User: The target is an anti-sigma factor antagonist from Bacteroidota: MTIQEHPQDTYITLVPHGELDANSSVHLDERIQALIEQGQVNIHIDGADIQYISSAGLGVFVSYLDEVAEQGGKFVLSSLRESVRDVFVILGLDQLDNLIIVERTEDVPAHF

The starting nanobody, numbered sequentially, is: EVQLVESGGGLVQAGGSLRLSCVASGIDFSITAAAWYRQPPGNERDWVATILGDYEFSADSVKGRFTVSRDNAKNTLYLQMNSLEPEDTATYYCWDSEYQIWGQGTLVTVSS

A model of the two together, with the target as the first chain:
Amino acid sequence: MTIQEHPQDTYITLVPHGELDANSSVHLDERIQALIEQGQVNIHIDGADIQYISSAGLGVFVSYLDEVAEQGGKFVLSSLRESVRDVFVILGLDQLDNLIIVERTEDVPAHF
Amino acid sequence: EVQLVESGGGLVQAGGSLRLSCVASGIDFSITAAAWYRQPPGNERDWVATILGDYEFSADSVKGRFTVSRDNAKNTLYLQMNSLEPEDTATYYCWDSEYQIWGQGTLVTVSS
Repeated sequence: MTIQEHPQDTYITLVPHGELDANSSVHLDERIQALIEQGQVNIHIDGADIQYISSAGLGVFVSYLDEVAEQGGKFVLSSLRESVRDVFVILGLDQLDNLIIVERTEDVPAHF
Repeated sequence: EVQLVESGGGLVQAGGSLRLSCVASGIDFSITAAAWYRQPPGNERDWVATILGDYEFSADSVKGRFTVSRDNAKNTLYLQMNSLEPEDTATYYCWDSEYQIWGQGTLVTVSS
């Protein structure tokens, strides 16, 4: 699994490639932790190339929600494949205040 | 071979409490994300609560009244429902993220 990074004006975009499972999600987890420690709490995930997500992969986002919200930030996820998006939605994660799911990546800036 | 079985439903007076169980076979609840949903008579299924790792989330309509938990030794998910209202009347279902399956449901009726 590889992760491309694209700093933006007020947020950072991460582009994970591959599956987010118990083994591969460690890389995304470490990167998000480092960003938050550096003060970046506005995090966009471009999900176009996320092929699969497990409970461990979902846990990466969930584990930082309180800390990100405390610092006034949020996650915005875009371009998720239908099968991946459906898992977030059915678990009610789309109803949380600081985890936002949008269909198109061009809609992301409006949410930060 | 992979199965979720809800139980614990029944008739309860408003203001009462009830605990629902969802027993899994062929699924390891200790490592999966799981959710409770409910379907009121004549309506669509609504998200109630989710457990993922040590994190628990619930819909605003049940927040503070319902608690999701699990017992890994029994491979069982629980929904503790307190301060029940007639509007909580529904068939309650559990859902598993690993296999993306539903149980058959257990009926809860709250009388005034």

Reply: All structures and binding outcomes here come from computation, not experiment.

User: What does A33L/F57W do to the nanobody?

Reply: A33 in CDR1 hydrogen-bonds through its backbone to target S55 and touches L91, while F57 in CDR2 meets target V62, L93 and L96. The variant ranks worse. W57 adds a hydrogen bond to target L91, but L33 loses the one to S55. Either larger side chain may fit poorly.

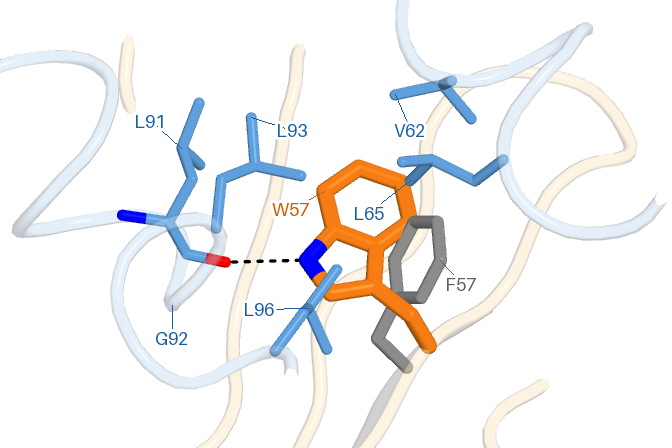
F57W beside target V62, L93 and L96, with the old side chain gray, the new orange and the target blue. In every panel, a dashed line is a polar contact in that particular model; the text counts only contacts that most of the models share.

User: And T50V/Y55I, in CDR2?

Reply: T50 hydrogen-bonds to the target's L91 backbone, and Y55 lies against target V62 and S63. The pair is predicted to weaken binding. Both replacements keep their neighbors, but valine cannot make that bond and isoleucine offers less surface, so either could be responsible.

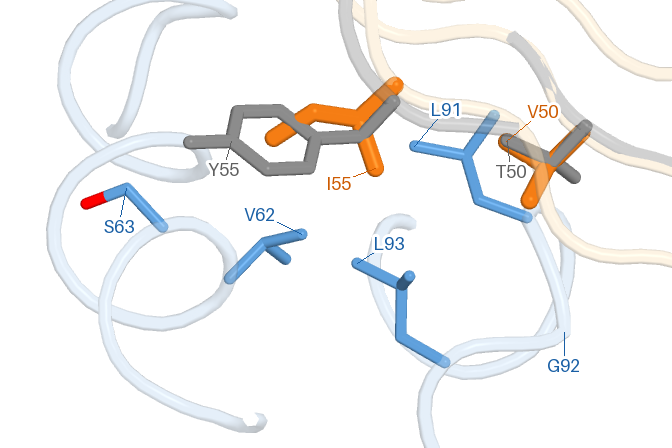
T50V/Y55I near target V62, S63 and L91.

User: What about T50K/L52Q?

Reply: T50 bonds to target L91, and L52 in CDR2 touches target L58. This comes out far behind in the prediction. No reliable binding pose emerges, perhaps because charged and polar groups are costly to bury against leucines.

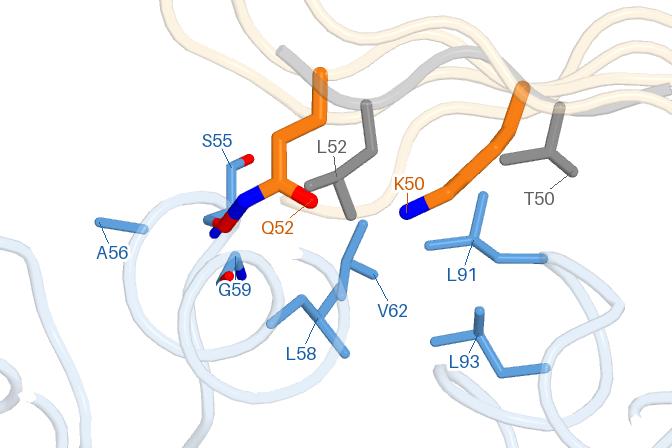
T50K/L52Q with target L58 and L91.

User: How does T32D/G53L fare?

Reply: T32 in CDR1 only grazes target S55, and G53 in CDR2 has no stable contact. The variant is expected to enhance affinity and becomes the template, the design that further mutations build on. L53 and L52 now pack against target S55, possibly offsetting A33's lost hydrogen bond. D32 remains peripheral, though the two effects aren't separated.

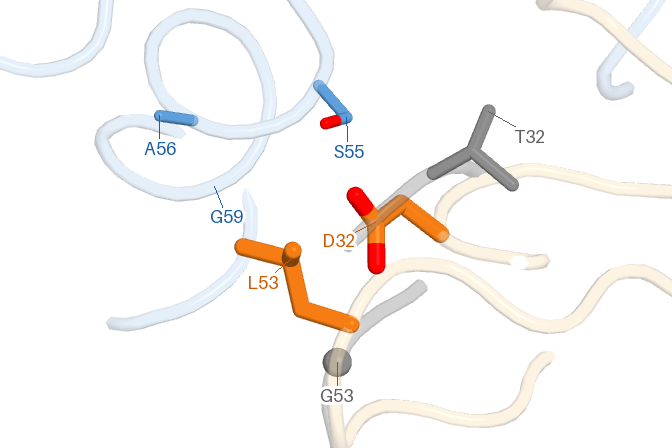
T32D/G53L around target S55.

User: What happens with A33W/L53G?

Reply: A33 rests on target L91, and L53 on target S55. The change is computed to be strongly unfavorable. W33 reaches target S55, L58, V62, L91 and L93, while G53 loses contact. Tryptophan may crowd the interface, and losing the leucine may also hurt.

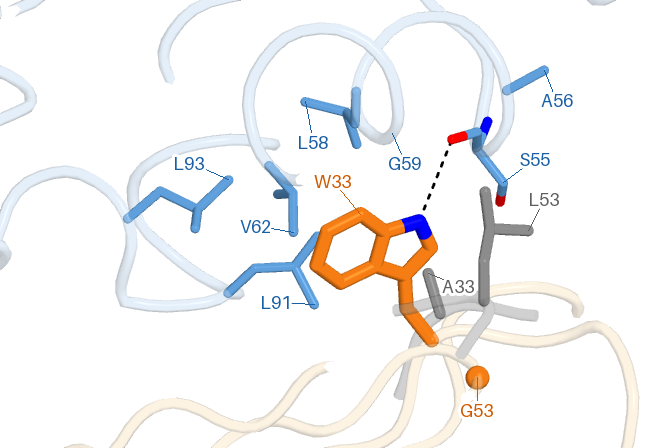
A33W/L53G among target S55, L58, V62 and L91.

User: And L52R/Y55D?

Reply: L52 covers target S55, L58 and V62, with Y55 on target V62 and S63. The variant ranks far worse. R52 shifts to the target's G59 and A56 backbone, and D55 keeps only V62. Charges probably suit this largely nonpolar helix poorly.

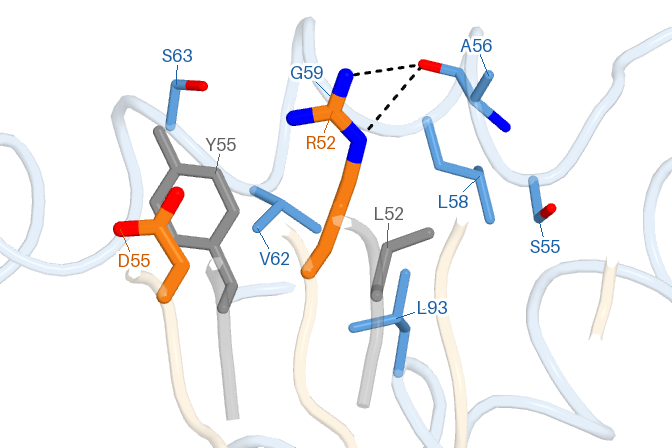
L52R/Y55D along target A56, G59 and V62.

User: What about L52F/Y55S?

Reply: The same two residues flank target V62. This is predicted to weaken binding sharply. F52 adds target G59, but the binder's S55 hardly reaches V62, and its L53 loses contact. Removing the tyrosine ring or enlarging residue 52 could explain it.

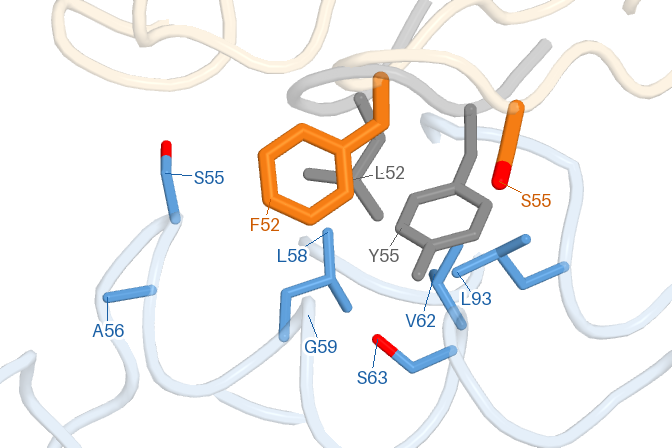
L52F/Y55S near target G59, V62 and S63.

User: How about F29S/S97H?

Reply: Neither F29 in CDR1 nor S97 in CDR3 holds a steady contact in the template. The variant comes out ahead in the prediction, and both mutations carry forward. H97 hydrogen-bonds to the target's I53 backbone and packs against S54 and V87. With S29 still making no contact, histidine is the likelier contributor.

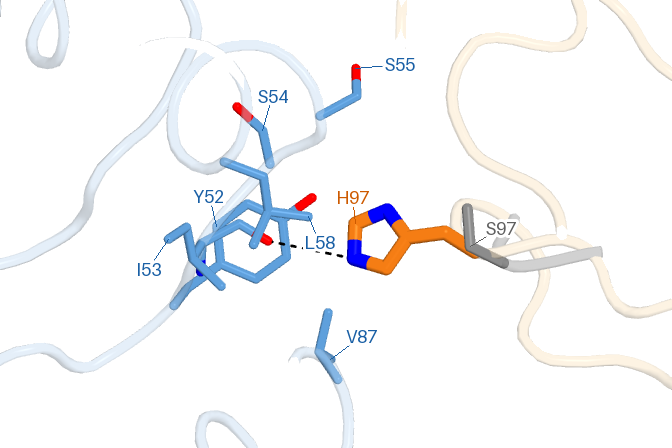
S97H beside target I53, S54 and V87.

User: What does A33L/L52F do?

Reply: A33 brushes target S55 and L91, and L52 sits on target S55, L58 and V62. The pair is expected to reduce affinity greatly. L33 packs on target L91 and F52 adds G59, but the binder loses L53's contact and H97's hydrogen bond. The added bulk may displace neighboring loops.

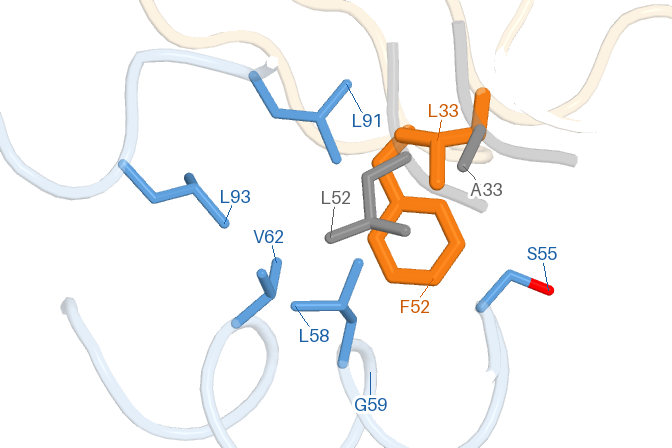
A33L/L52F near target L58, G59 and L91.

User: And A34P/F57Y?

Reply: A34 in CDR1 skims target L91, while F57 contacts target V62, L93 and L96. This ranks worse. Y57 trades V62 for a hydrogen bond to the target's L91 backbone, P34 makes no contact, and H97's bond disappears. Proline may distort the binder's backbone.

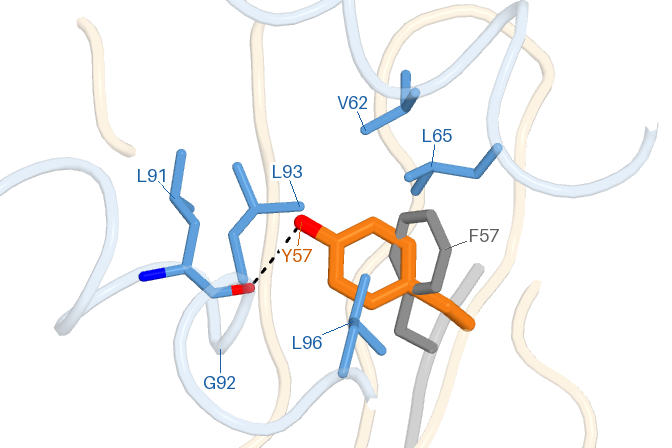
F57Y among target V62, L91, L93 and L96.

User: What about A34M/H97N?

Reply: A34 is marginal to target L91, whereas H97 engages target I53, S54 and V87. Predicted binding is essentially unchanged. M34 stays marginal, and N97 touches target L91 instead. Histidine's hydrogen bond thus seems dispensable, but the template keeps A34 and H97.

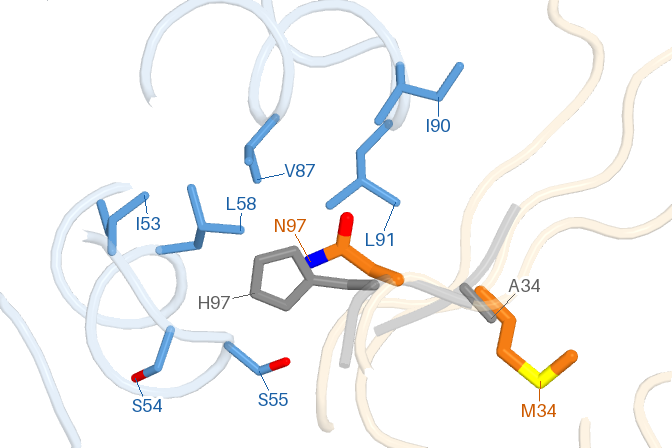
A34M/H97N with target I53, V87 and L91.

User: How does T50Y/L52I fare?

Reply: T50 bonds to the target's L91 backbone, and L52 touches target S55, L58 and V62. The variant is predicted to strengthen binding and becomes the template. Y50 spans target V62, L93 and L96, and I52 covers L58, V62 and L93. Binder F57 gives up target V62 and L93, and binder L53 loses contact. Fuller hydrophobic packing plausibly outweighs the lost hydrogen bond, though neither mutation is tested alone.

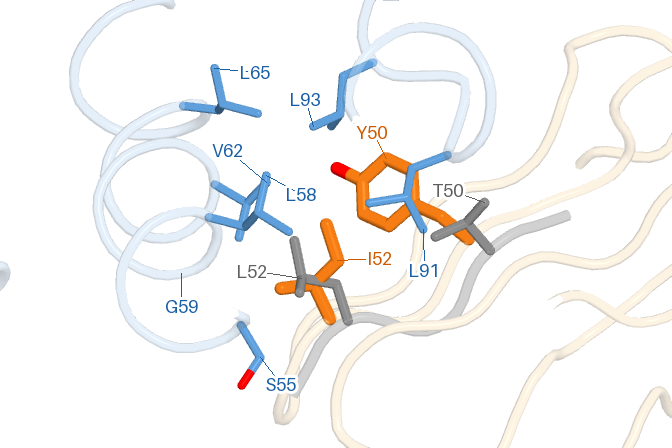
T50Y/L52I against target L58, V62, L91 and L93.

User: And A33I/Y50D?

Reply: A33 touches target S55, and Y50 lies across target V62, L93 and L96. This is computed to be highly unfavorable. I33 adds target L91, but D50 contacts only that residue. A carboxylate likely cannot replace a ring among these hydrocarbons, and enlarging residue 33 may add to the cost.

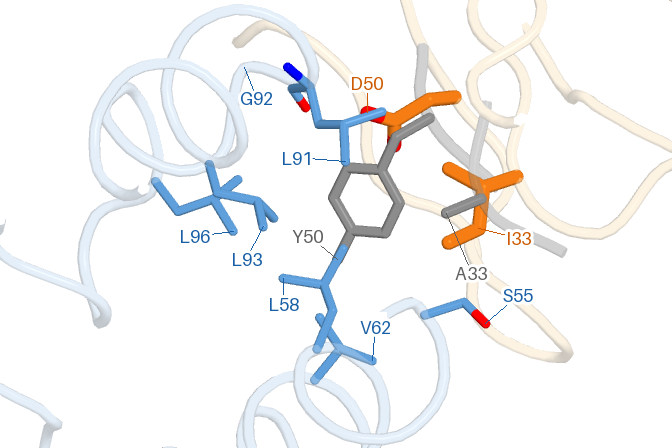
A33I/Y50D near target S55, L91, L93 and L96.

User: What about F57Y/Q100E?

Reply: F57 now touches only target L96, and Q100 in CDR3 grazes target V87. The variant ranks about level, so the template stays. Y57 keeps its contact and E100 has none, suggesting both positions tolerate modest changes.

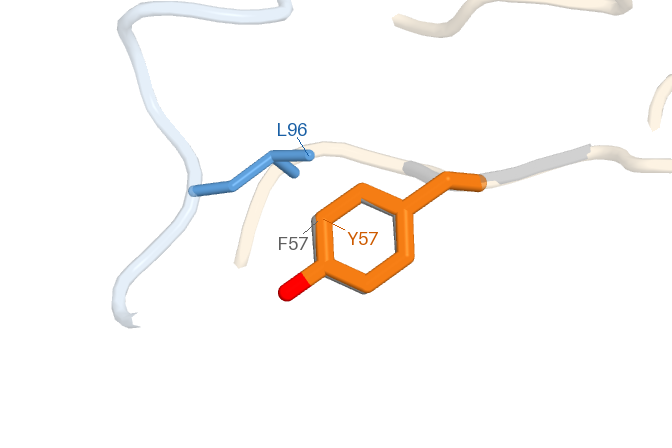
F57Y beside target L96.

User: What does I52M/H97Q do?

Reply: I52 packs against target L58, V62 and L93, while H97 engages target I53, L58 and V87. The pair falls far behind in the prediction. The complex has no dependable pose, so contacts cannot explain the drop. Flexible methionine may fill the site less well than isoleucine, but glutamine could also matter.

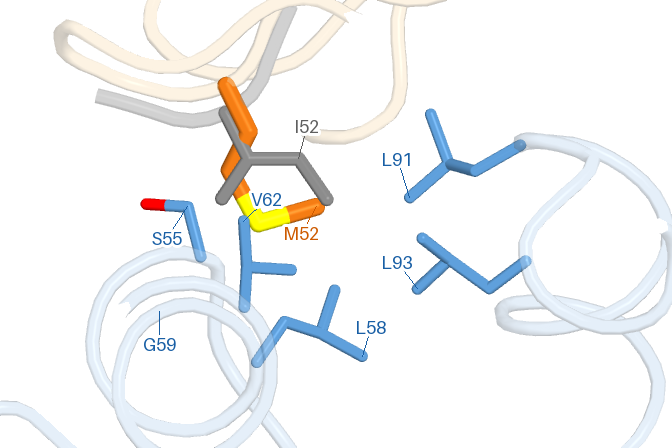
I52M with target L58, V62 and L93.

User: And I52H/F57Y?

Reply: I52 sits on target L58, V62 and L93, and F57 on target L96. This is expected to reduce affinity substantially. H52 touches only target S55, while Y57 gains hydrogen bonds to target V62 and D66. Since F57Y appeared in a neutral variant of this template, the loss of nonpolar packing at 52 is the likelier cause.

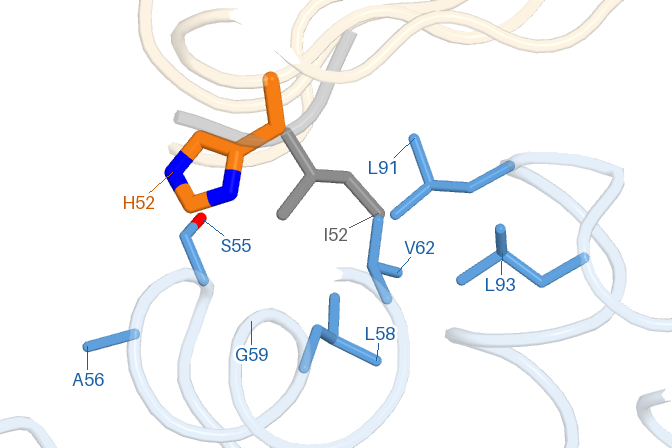
I52H near target S55, L58, V62 and L93.

User: Which design is best overall?

Reply: The template carrying F29S/T32D/T50Y/L52I/G53L/S97H ranks far better than the start, with a confidently predicted interface: EVQLVESGGGLVQAGGSLRLSCVASGIDSSIDAAAWYRQPPGNERDWVAYIILDYEFSADSVKGRFTVSRDNAKNTLYLQMNSLEPEDTATYYCWDHEYQIWGQGTLVTVSS

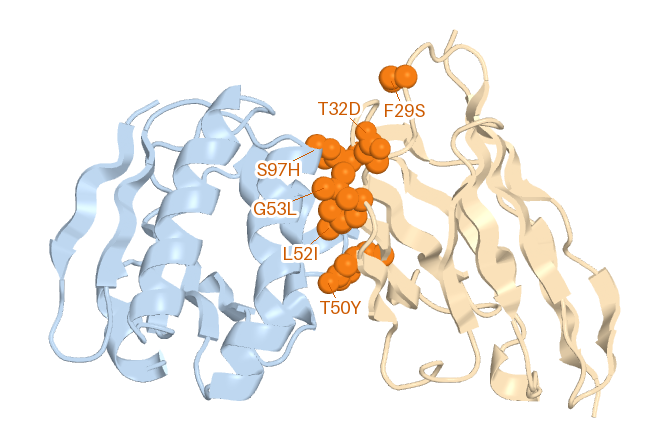
The final complex, target pale blue and nanobody pale orange, with changed side chains as orange spheres.

User: What does this target want from a binder?

Reply: The predictions favor close hydrophobic cover of target L58, V62, L93 and L96. The binder supplies it with an aromatic Y50 and a branched aliphatic I52, flanked by rings at 55 and 57. Binder Y37, W47 and W95, never varied, enclose target I90 and L91, with the first two hydrogen-bonding to their backbones. H97 reaches the target's I53 backbone and V87, although a variant with asparagine there ranks similarly.

The predictions also favor keeping the binder's A33 small and avoiding charges at its positions 50, 52 and 55, as well as polar residues, phenylalanine or methionine at 52. Because mutations come in pairs, these preferences are inferences, and extra contacts alone do not ensure better predicted binding.